# Mutating a minibinder against a Gemmatimonadales nucleotidyltransferase family protein

The target was a nucleotidyltransferase family protein from Gemmatimonadales.

Target sequence: MHRDVPILAQDFRDFIASLEAHQVVSILVGGFALGYHGVVRATSDIDFLYDRSPKNVSRLCSALTEFGAPPHVIDPEFMQHADAITMIGQPPLRIDLLASISGVSFSEVRAGALSVEVDGHPLLVIGLAALKTNKAATDRVKDREDLRRLEAVRE

Starting binder sequence: QKKKGTLSIKSIEELIEEIKEILKNKKFKDPESKKELEEILEGLESGEFKGNFSIILFIEDEEGNEYLLIYIPNEKNGKWEKMEYKIDDQ

Structure prediction before any mutation:
């Protein structure tokens, strides 16, 4: 069982592997997704939006158990609520599990999600359109700046 | 065998030199990302950048290959861990 310590590169790779092994449906969002889309980012966490259906939450909890997350953060009832945020580890790479994000539903994000391969494992990343909608729906100066930068990214 | 990303360990001096090479030789999709990386570099050189965050960037080499680079500071040993993933177009 892991202690509550900073997440490092191998821990991140183990986490992705555990999500695949347990067939968890989740999608990379936030600052890491900005980085993927070409917007350079310094961030203290990595954000995953997950499908909060009871079946997927059960799979996610199994993945977290195998990963070695502290037992007290694994709360399947809490994780099904739209406001749920589950945090594992600490900066500079705290894993944040989000039951929802502003402006888009899980199904809308999933429909446009991109599939990338990380160490032989598929990882879904929020698509550009949904990411722009998410940023447009949040009411923070930083998110308006992120949206402007995303609109300037050319293929 | 499936293609894997690489993981390597960098001293802060090695990280600084690598970022300088990226700023000199790589292409950025976002016009402001070069400026942001320059600010990150400044913070690393001055010592004000104390390892409280990870750095994520997307670059293109001269052959058009695209990579996602992730740099994670390890406070316990003062080193940085680099993950490099080549991005495949479908």
């Amino acid at each position: 069982m892991h202690r509550d310590v900073p997440i490092l590169a191998q821990d991140f790779r183990d986490f992705i592997a555990s999500l695949e092994a347990h067939q968890v449906v989740s999608i990379l969002v936030g600052g890491f997704a900005l980085g993927y889309h070409g917007v350079v980012r310094a961030t203290s966490d990595i954000d995953f939006l997950y499908d909060r259906s009871p079946k997927n939450v059960s799979r996610l909890c199994s993945a977290l158990t195998e990963f070695g997350a502290p037992p007290h953060v694994i709360d399947p009832e809490f994780m099904q609520h739209a406001d749920a945020i589950t945090m594992i580890g600490q900066p500079p790479l705290r894993i944040d599990l989000l039951a929802s994000i502003s402006g888009v539903s899980f199904s809308e994000v999933r429909a446009g999600a991109l599939s990338v391969e990380v160490d032989g494992h598929p990882l879904l990343v929020i698509g550009l359109a949904a990411l722009k909608t998410n940023k447009a729906a949040t009411d923070r100066v930083k998110d308006r700046e992120d949206l402007r930068r995303l609109e300037a990214v050319r293929e | 065998q499936k293609k894997k990303g690489t993981l390597s360990i960098k001293s802060i001096e090695e990280l600084i030199e690598e970022i300088k090479e990226i700023l000199k030789n790589k292409k950025f999709k976002d016009p402001e990302s070069k400026k942001e990386l320059e600010e990150i570099l400044e913070g690393l050189e001055s010592g004000e950048f104390k390892g409280n965050f990870s750095i994520i960037l997307f670059i293109e080499d001269e052959e058009g290959n695209e990579y996602l680079l992730i740099y994670i500071p390890n406070e316990k040993n003062g080193k940085w861990e680099k993950m490099e993933y080549k991005i495949d177009d479908q």

All structures and binding changes described here were predicted by computer, and none was measured experimentally.

## K3H, F28V, P31Y and S54F

The first variant combined K3H, F28V, P31Y and S54F and gave a predicted loss in binding, so the starting sequence remained the working design.

On the binder's second strand, F54 kept the backbone hydrogen bond to target T43 and lay against target T43 through I46 and L93, but lost serine's hydrogen bond to the target P92 backbone. In a binder loop, V28 only grazed target V40, Y31 left target A152, and neighboring D30 lost its salt bridge to target R149. Binder H3, like the lysine before it, hardly reached the target. The loosened loop or the missing hydrogen bond may have been costly, but their effects could not be separated.

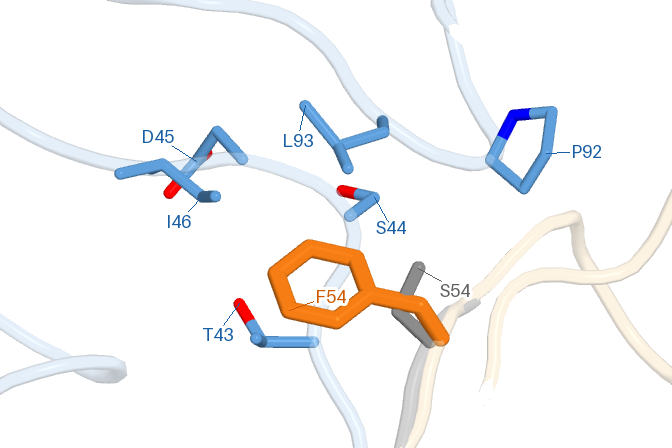
Binder S54F beside target T43 through I46, P92 and L93, with the old side chain in gray, the new one in orange and target residues in blue. Each close-up shows one of several predicted models, with close polar atoms joined by dashes; the text goes by what most predictions agree on, which may be fewer bonds.

## K3W

K3W, on the binder's first strand, brought a large predicted gain and became part of the working design.

Lysine had only brushed target E117 and G120. Tryptophan settled against target Y36, V116, V118 and V125, while its backbone hydrogen-bonded to target E117 and D119. Binder Q1 also engaged target Y36, V116 and E117, although binder M83 lost contact with target R13. A hydrophobic side chain probably suited this valine-rich patch better than a charged one, helping the binder strand pair with the target strand.

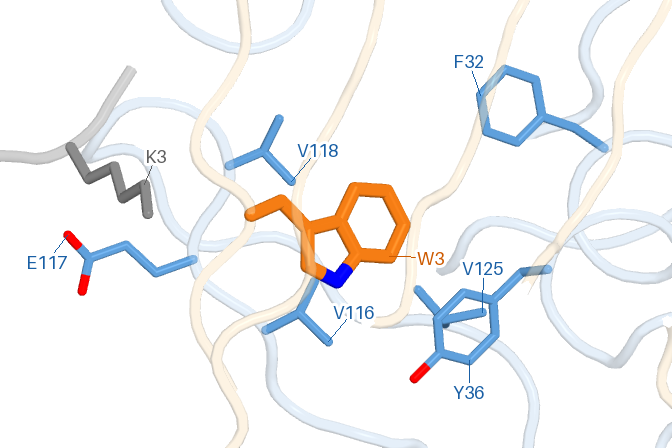
Binder K3W among target F32, Y36, V116, E117, V118 and V125, with the old binder superimposed on the new pose.

## D30E

The loop mutation D30E was predicted to stabilize the complex and was carried forward.

In the working design, binder D30 had made only glancing contact with target G38, V39, R149 and V153. Glutamate rested against target V39, R149 and V153 and formed a salt bridge with that arginine. Its extra methylene plausibly brought the charge within easier reach while adding surface for packing.

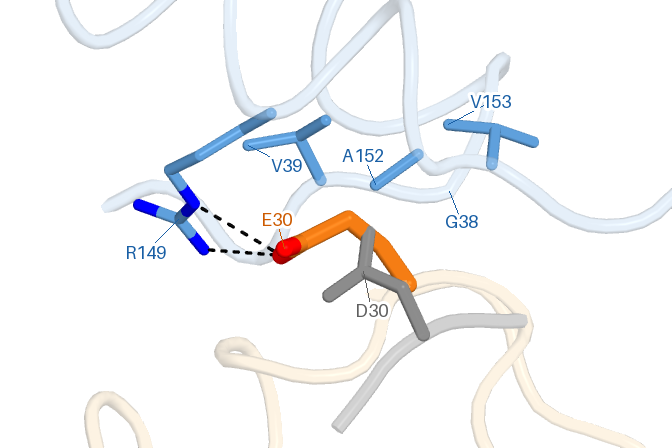
Binder D30E with target G38, V39, R149, A152 and V153.

## E42K

E42K left predicted binding essentially unchanged and was not kept. Neither side chain made lasting contact with the target from this position in the binder's second helix, which probably explains why even a charge reversal mattered so little.

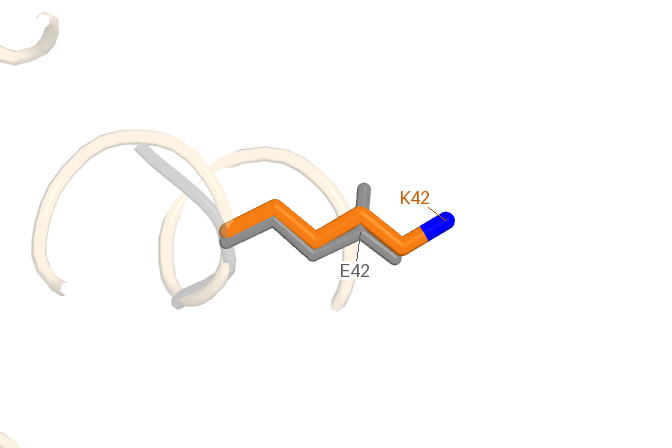
Binder E42K, with no target residue near enough to draw.

## E30D, F53P, S54L and Y71F

Together, E30D, F53P, S54L and Y71F were predicted to destabilize the complex, and the working design stood.

Binder D30 retained the salt bridge to target R149 but no longer reached target V153. Binder L54 exchanged serine's hydrogen bond to the target P92 backbone for packing against target T43, I46 and L93. Binder P53 covered target A42 and T43 as phenylalanine had, and binder position 71 stayed outside the interface.

Undoing D30E probably contributed. A hydrophobic replacement for binder S54 had also accompanied a predicted loss for the second time, though neither case isolated it.

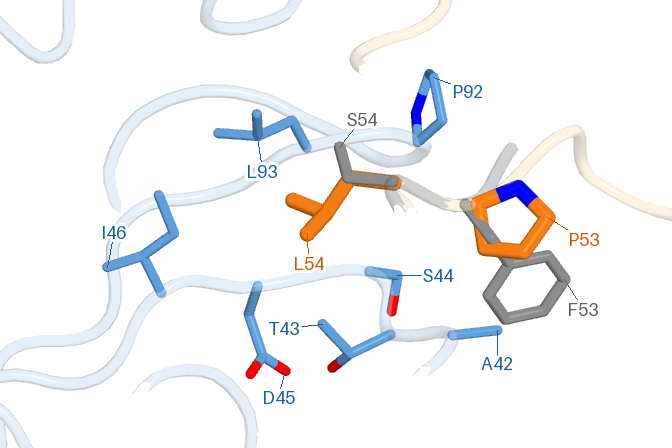
Binder S54L and F53P beside target A42 through I46, P92 and L93.

## I9V

I9V made no appreciable difference to predicted binding, so isoleucine stayed. This position on the binder's first strand had no persistent target contact before or after it lost a methyl group.

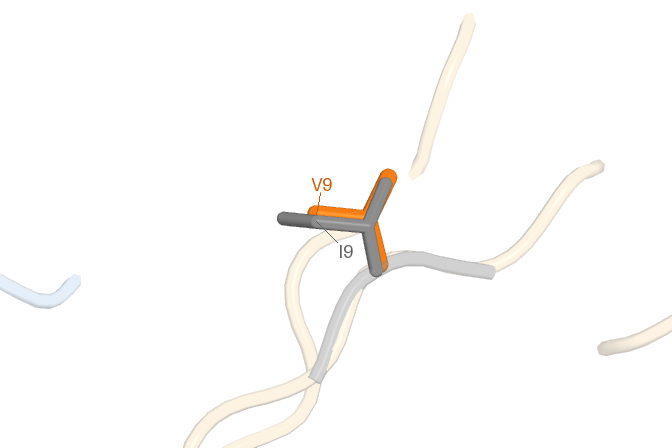
Binder I9V, with no target residue close enough to appear.

## F58L

The prediction for F58L, on the binder's second strand, was neutral, and the variant was set aside.

Phenylalanine had leaned on target Y36, whereas leucine met target G38. Binder L68 also lost touch with target Y36, while binder E60 gained a salt bridge to target R154. These changes may have roughly canceled.

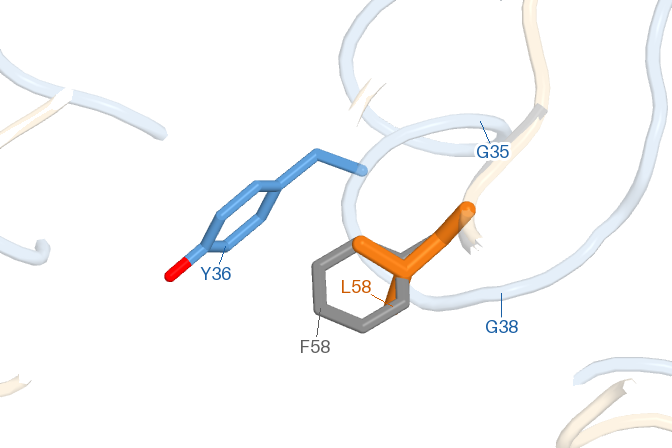
Binder F58L near target G35, Y36 and G38.

## G5L, F53E, F58L and E75P

Combining G5L, F53E, F58L and E75P produced a predicted gain, and all four entered the working design.

On the binder's first strand, G5 had offered a backbone hydrogen bond to target D119. Leucine instead packed against target R13 and D119. Farther along, binder L7 and I9 reached target P6, with I9 also meeting target D4. Binder E53 preserved contact with target A42 and T43 and added S44, binder L58 again shifted from target Y36 to G38, and binder P75 only skimmed target L8 and P92. In exchange, binder W3 lost its backbone bond to target D119, and binder I72 and E81 lost packing against target L93 and A9, respectively.

Broader packing along the first strand is a plausible explanation, but no single mutation could be credited. F58L had been neutral alone, and the others were not tested separately.

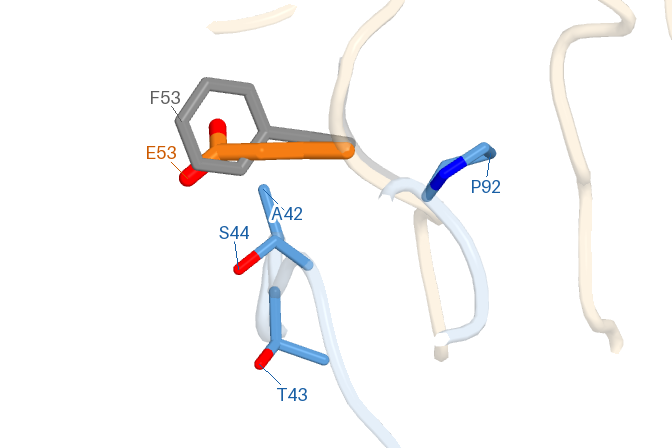
Binder F53E with target A42, T43, S44 and P92.

## L37V

With L37V, predicted binding stayed level, and leucine was retained. From the binder's second helix, valine rested on target V40, which leucine had only grazed. Binder residues such as S33 already contacted that valine, so further packing may have had little to add.

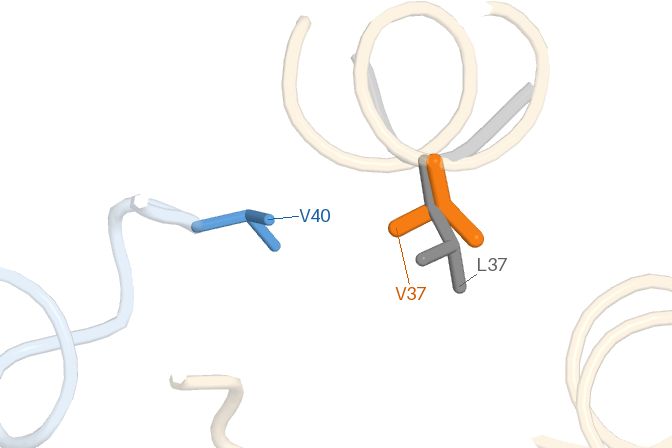
Binder L37V beside target V40.

## I56V

I56V yielded neither a predicted gain nor a loss and was not adopted. On the binder's second strand, both residues fitted against target F32 and G35 and kept the backbone hydrogen bond to target R41. The smaller β-branched side chain apparently did the same job.

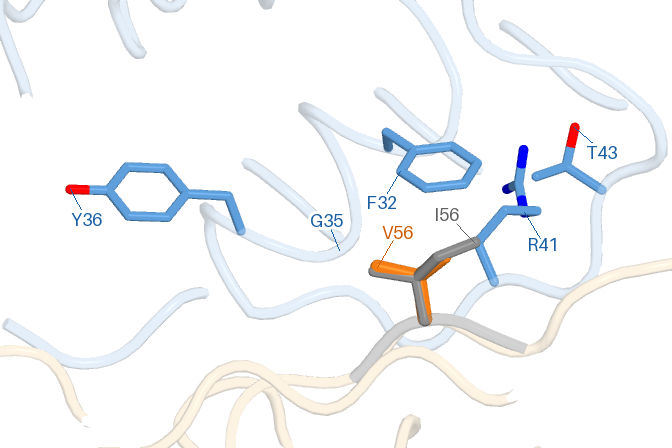
Binder I56V among target F32, G35, Y36, R41 and T43.

## E60R

The charge reversal E60R had little effect on predicted stability, so the working design kept glutamate.

This second-strand binder position traded a salt bridge with target R154 for a hydrogen bond to the target E155 backbone. Elsewhere, binder K29, I72 and P75 gained contacts with target G38, P92 and P6, respectively, while binder L7 and I9 lost contacts near the target's N-terminus. The two arrangements appeared comparably favorable.

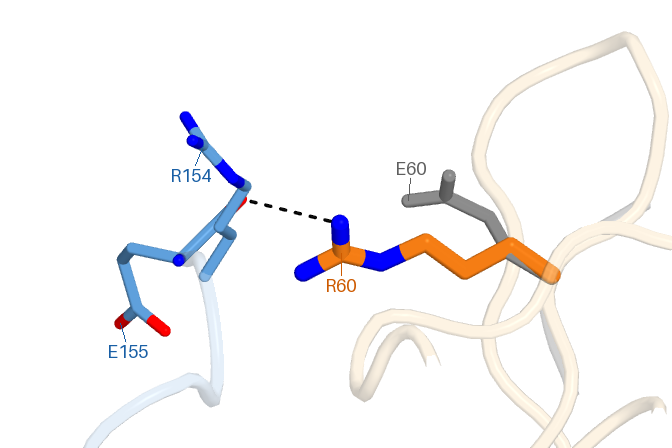
Binder E60R next to target R154 and E155.

## S33T

S33T, in the binder's second helix, was predicted to be neutral and was left out.

Threonine preserved serine's hydrogen bonds to target R149 and the backbone of target G38 and V40, along with its packing against V40, although binder F28 lost contact with that valine. The shared hydroxyl group probably made the two residues interchangeable here.

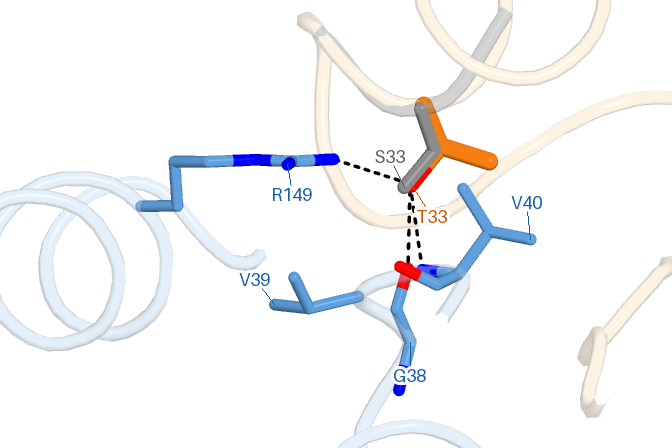
Binder S33T with target G38, V39, V40 and R149.

## W3L

Predicted binding held steady with W3L, and tryptophan remained in the working design.

Leucine kept the contacts with target V116 and V118 and the backbone bond to target E117, but did not reach target Y36 or V125. Binder Q1 and I87 lost packing against target V116 and Y36, respectively, while binder Y85 gained packing against target D119. Read alongside K3W, this suggested that covering the target's V116 and V118 with a hydrophobic group mattered more than the indole ring itself.

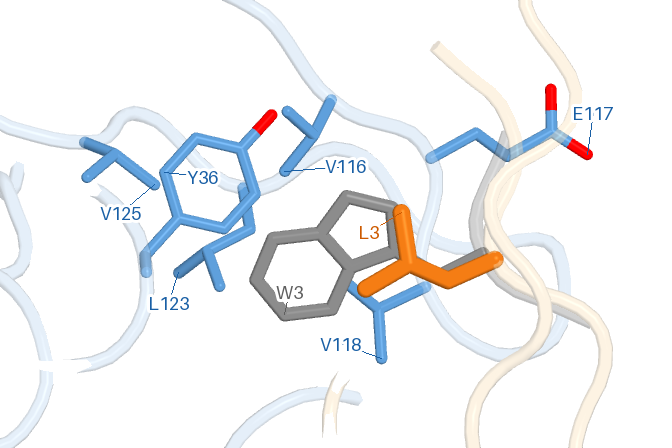
Binder W3L among target Y36, V116, E117, V118, L123 and V125.

## L68M

L68M caused no clear predicted change and was not carried forward. On the binder's third strand, the more flexible methionine maintained leucine's contact with target Y36 and also reached target G35. Binder Y85 gained packing against target D119, while binder W3 lost target V125. Either hydrophobic side chain seemed adequate at position 68.

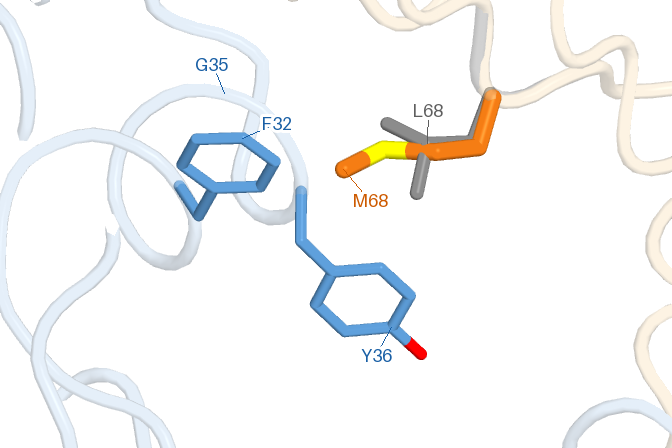
Binder L68M near target F32, G35 and Y36.

## E32S, S33W, L58Y and N77Y

The variant carrying E32S, S33W, L58Y and N77Y showed a predicted loss and was discarded.

Binder S32 lacked glutamate's salt bridge to target R148 and its contact with target R149. Binder W33 lay against target G38, V39, R149 and V153 but made none of serine's hydrogen bonds. Nearby, binder E30 lost its salt bridge to target R149, and binder K29 lost its backbone bond to target R154.

New packing, including binder Y58 against target Y36 and binder Y77 against target I7, did not compensate. Disruption of the polar network around the target's arginines was the likeliest cause, although the mutations' individual shares remained unknown.

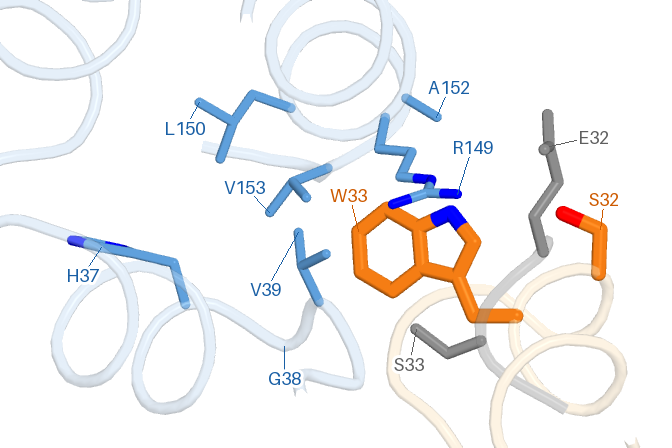
Binder S33W and E32S with target H37, G38, V39, R149, L150, A152 and V153.

## K3W, G5L, D30E, F53E, F58L and E75P together

The best design overall carried K3W, G5L, D30E, F53E, F58L and E75P. It showed a large predicted gain over the start, and its interface was modeled with confidence.

Final binder sequence: QKWKLTLSIKSIEELIEEIKEILKNKKFKEPESKKELEEILEGLESGEFKGNESIILLIEDEEGNEYLLIYIPNPKNGKWEKMEYKIDDQ

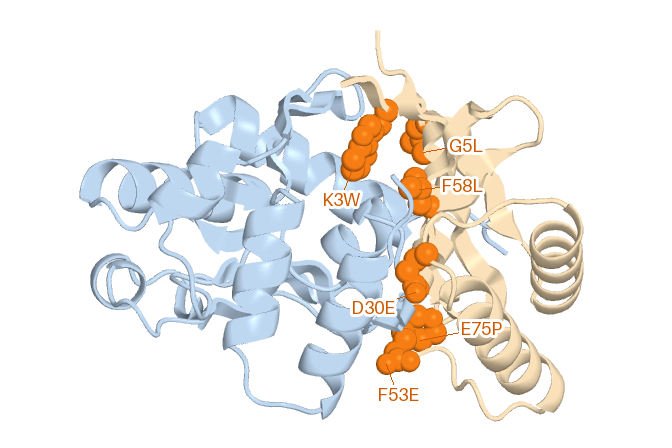
The whole final complex, with the target in pale blue, the binder in pale orange and side chains that differ from the start as orange spheres.

## What this target wants from a binder

The predictions favor a hydrophobic residue at binder position 3, covering target V116 and V118 while its backbone pairs with target E117. Tryptophan delivered the large predicted gain, and leucine later served about as well. Binder L5, against target R13 and D119, may help too, though its support comes only from a combined variant.

Around target R148 and R149, the models favor acidic and small polar side chains: glutamate over aspartate at binder position 30, salt bridges from binder E32 and E36, and serine or threonine at binder position 33 to bond with the target backbone at G38 and V40.

Binder positions 54 and 56 pair with the target backbone at T43 and R41, while hydrophobic residues at binder positions 56, 68 and 70 cover target F32, G35 and Y36. Conservative swaps at 56 and 68 were tolerated without predicted benefit.

The predictions argue against trading polar contacts for bulk. Variants that put large hydrophobic residues at binder position 33 or 54, or broke salt bridges to target R148 and R149, all showed predicted losses, although each carried several mutations. The favored pattern keeps small hydroxyl-bearing residues at both binder positions and acidic side chains facing those target arginines.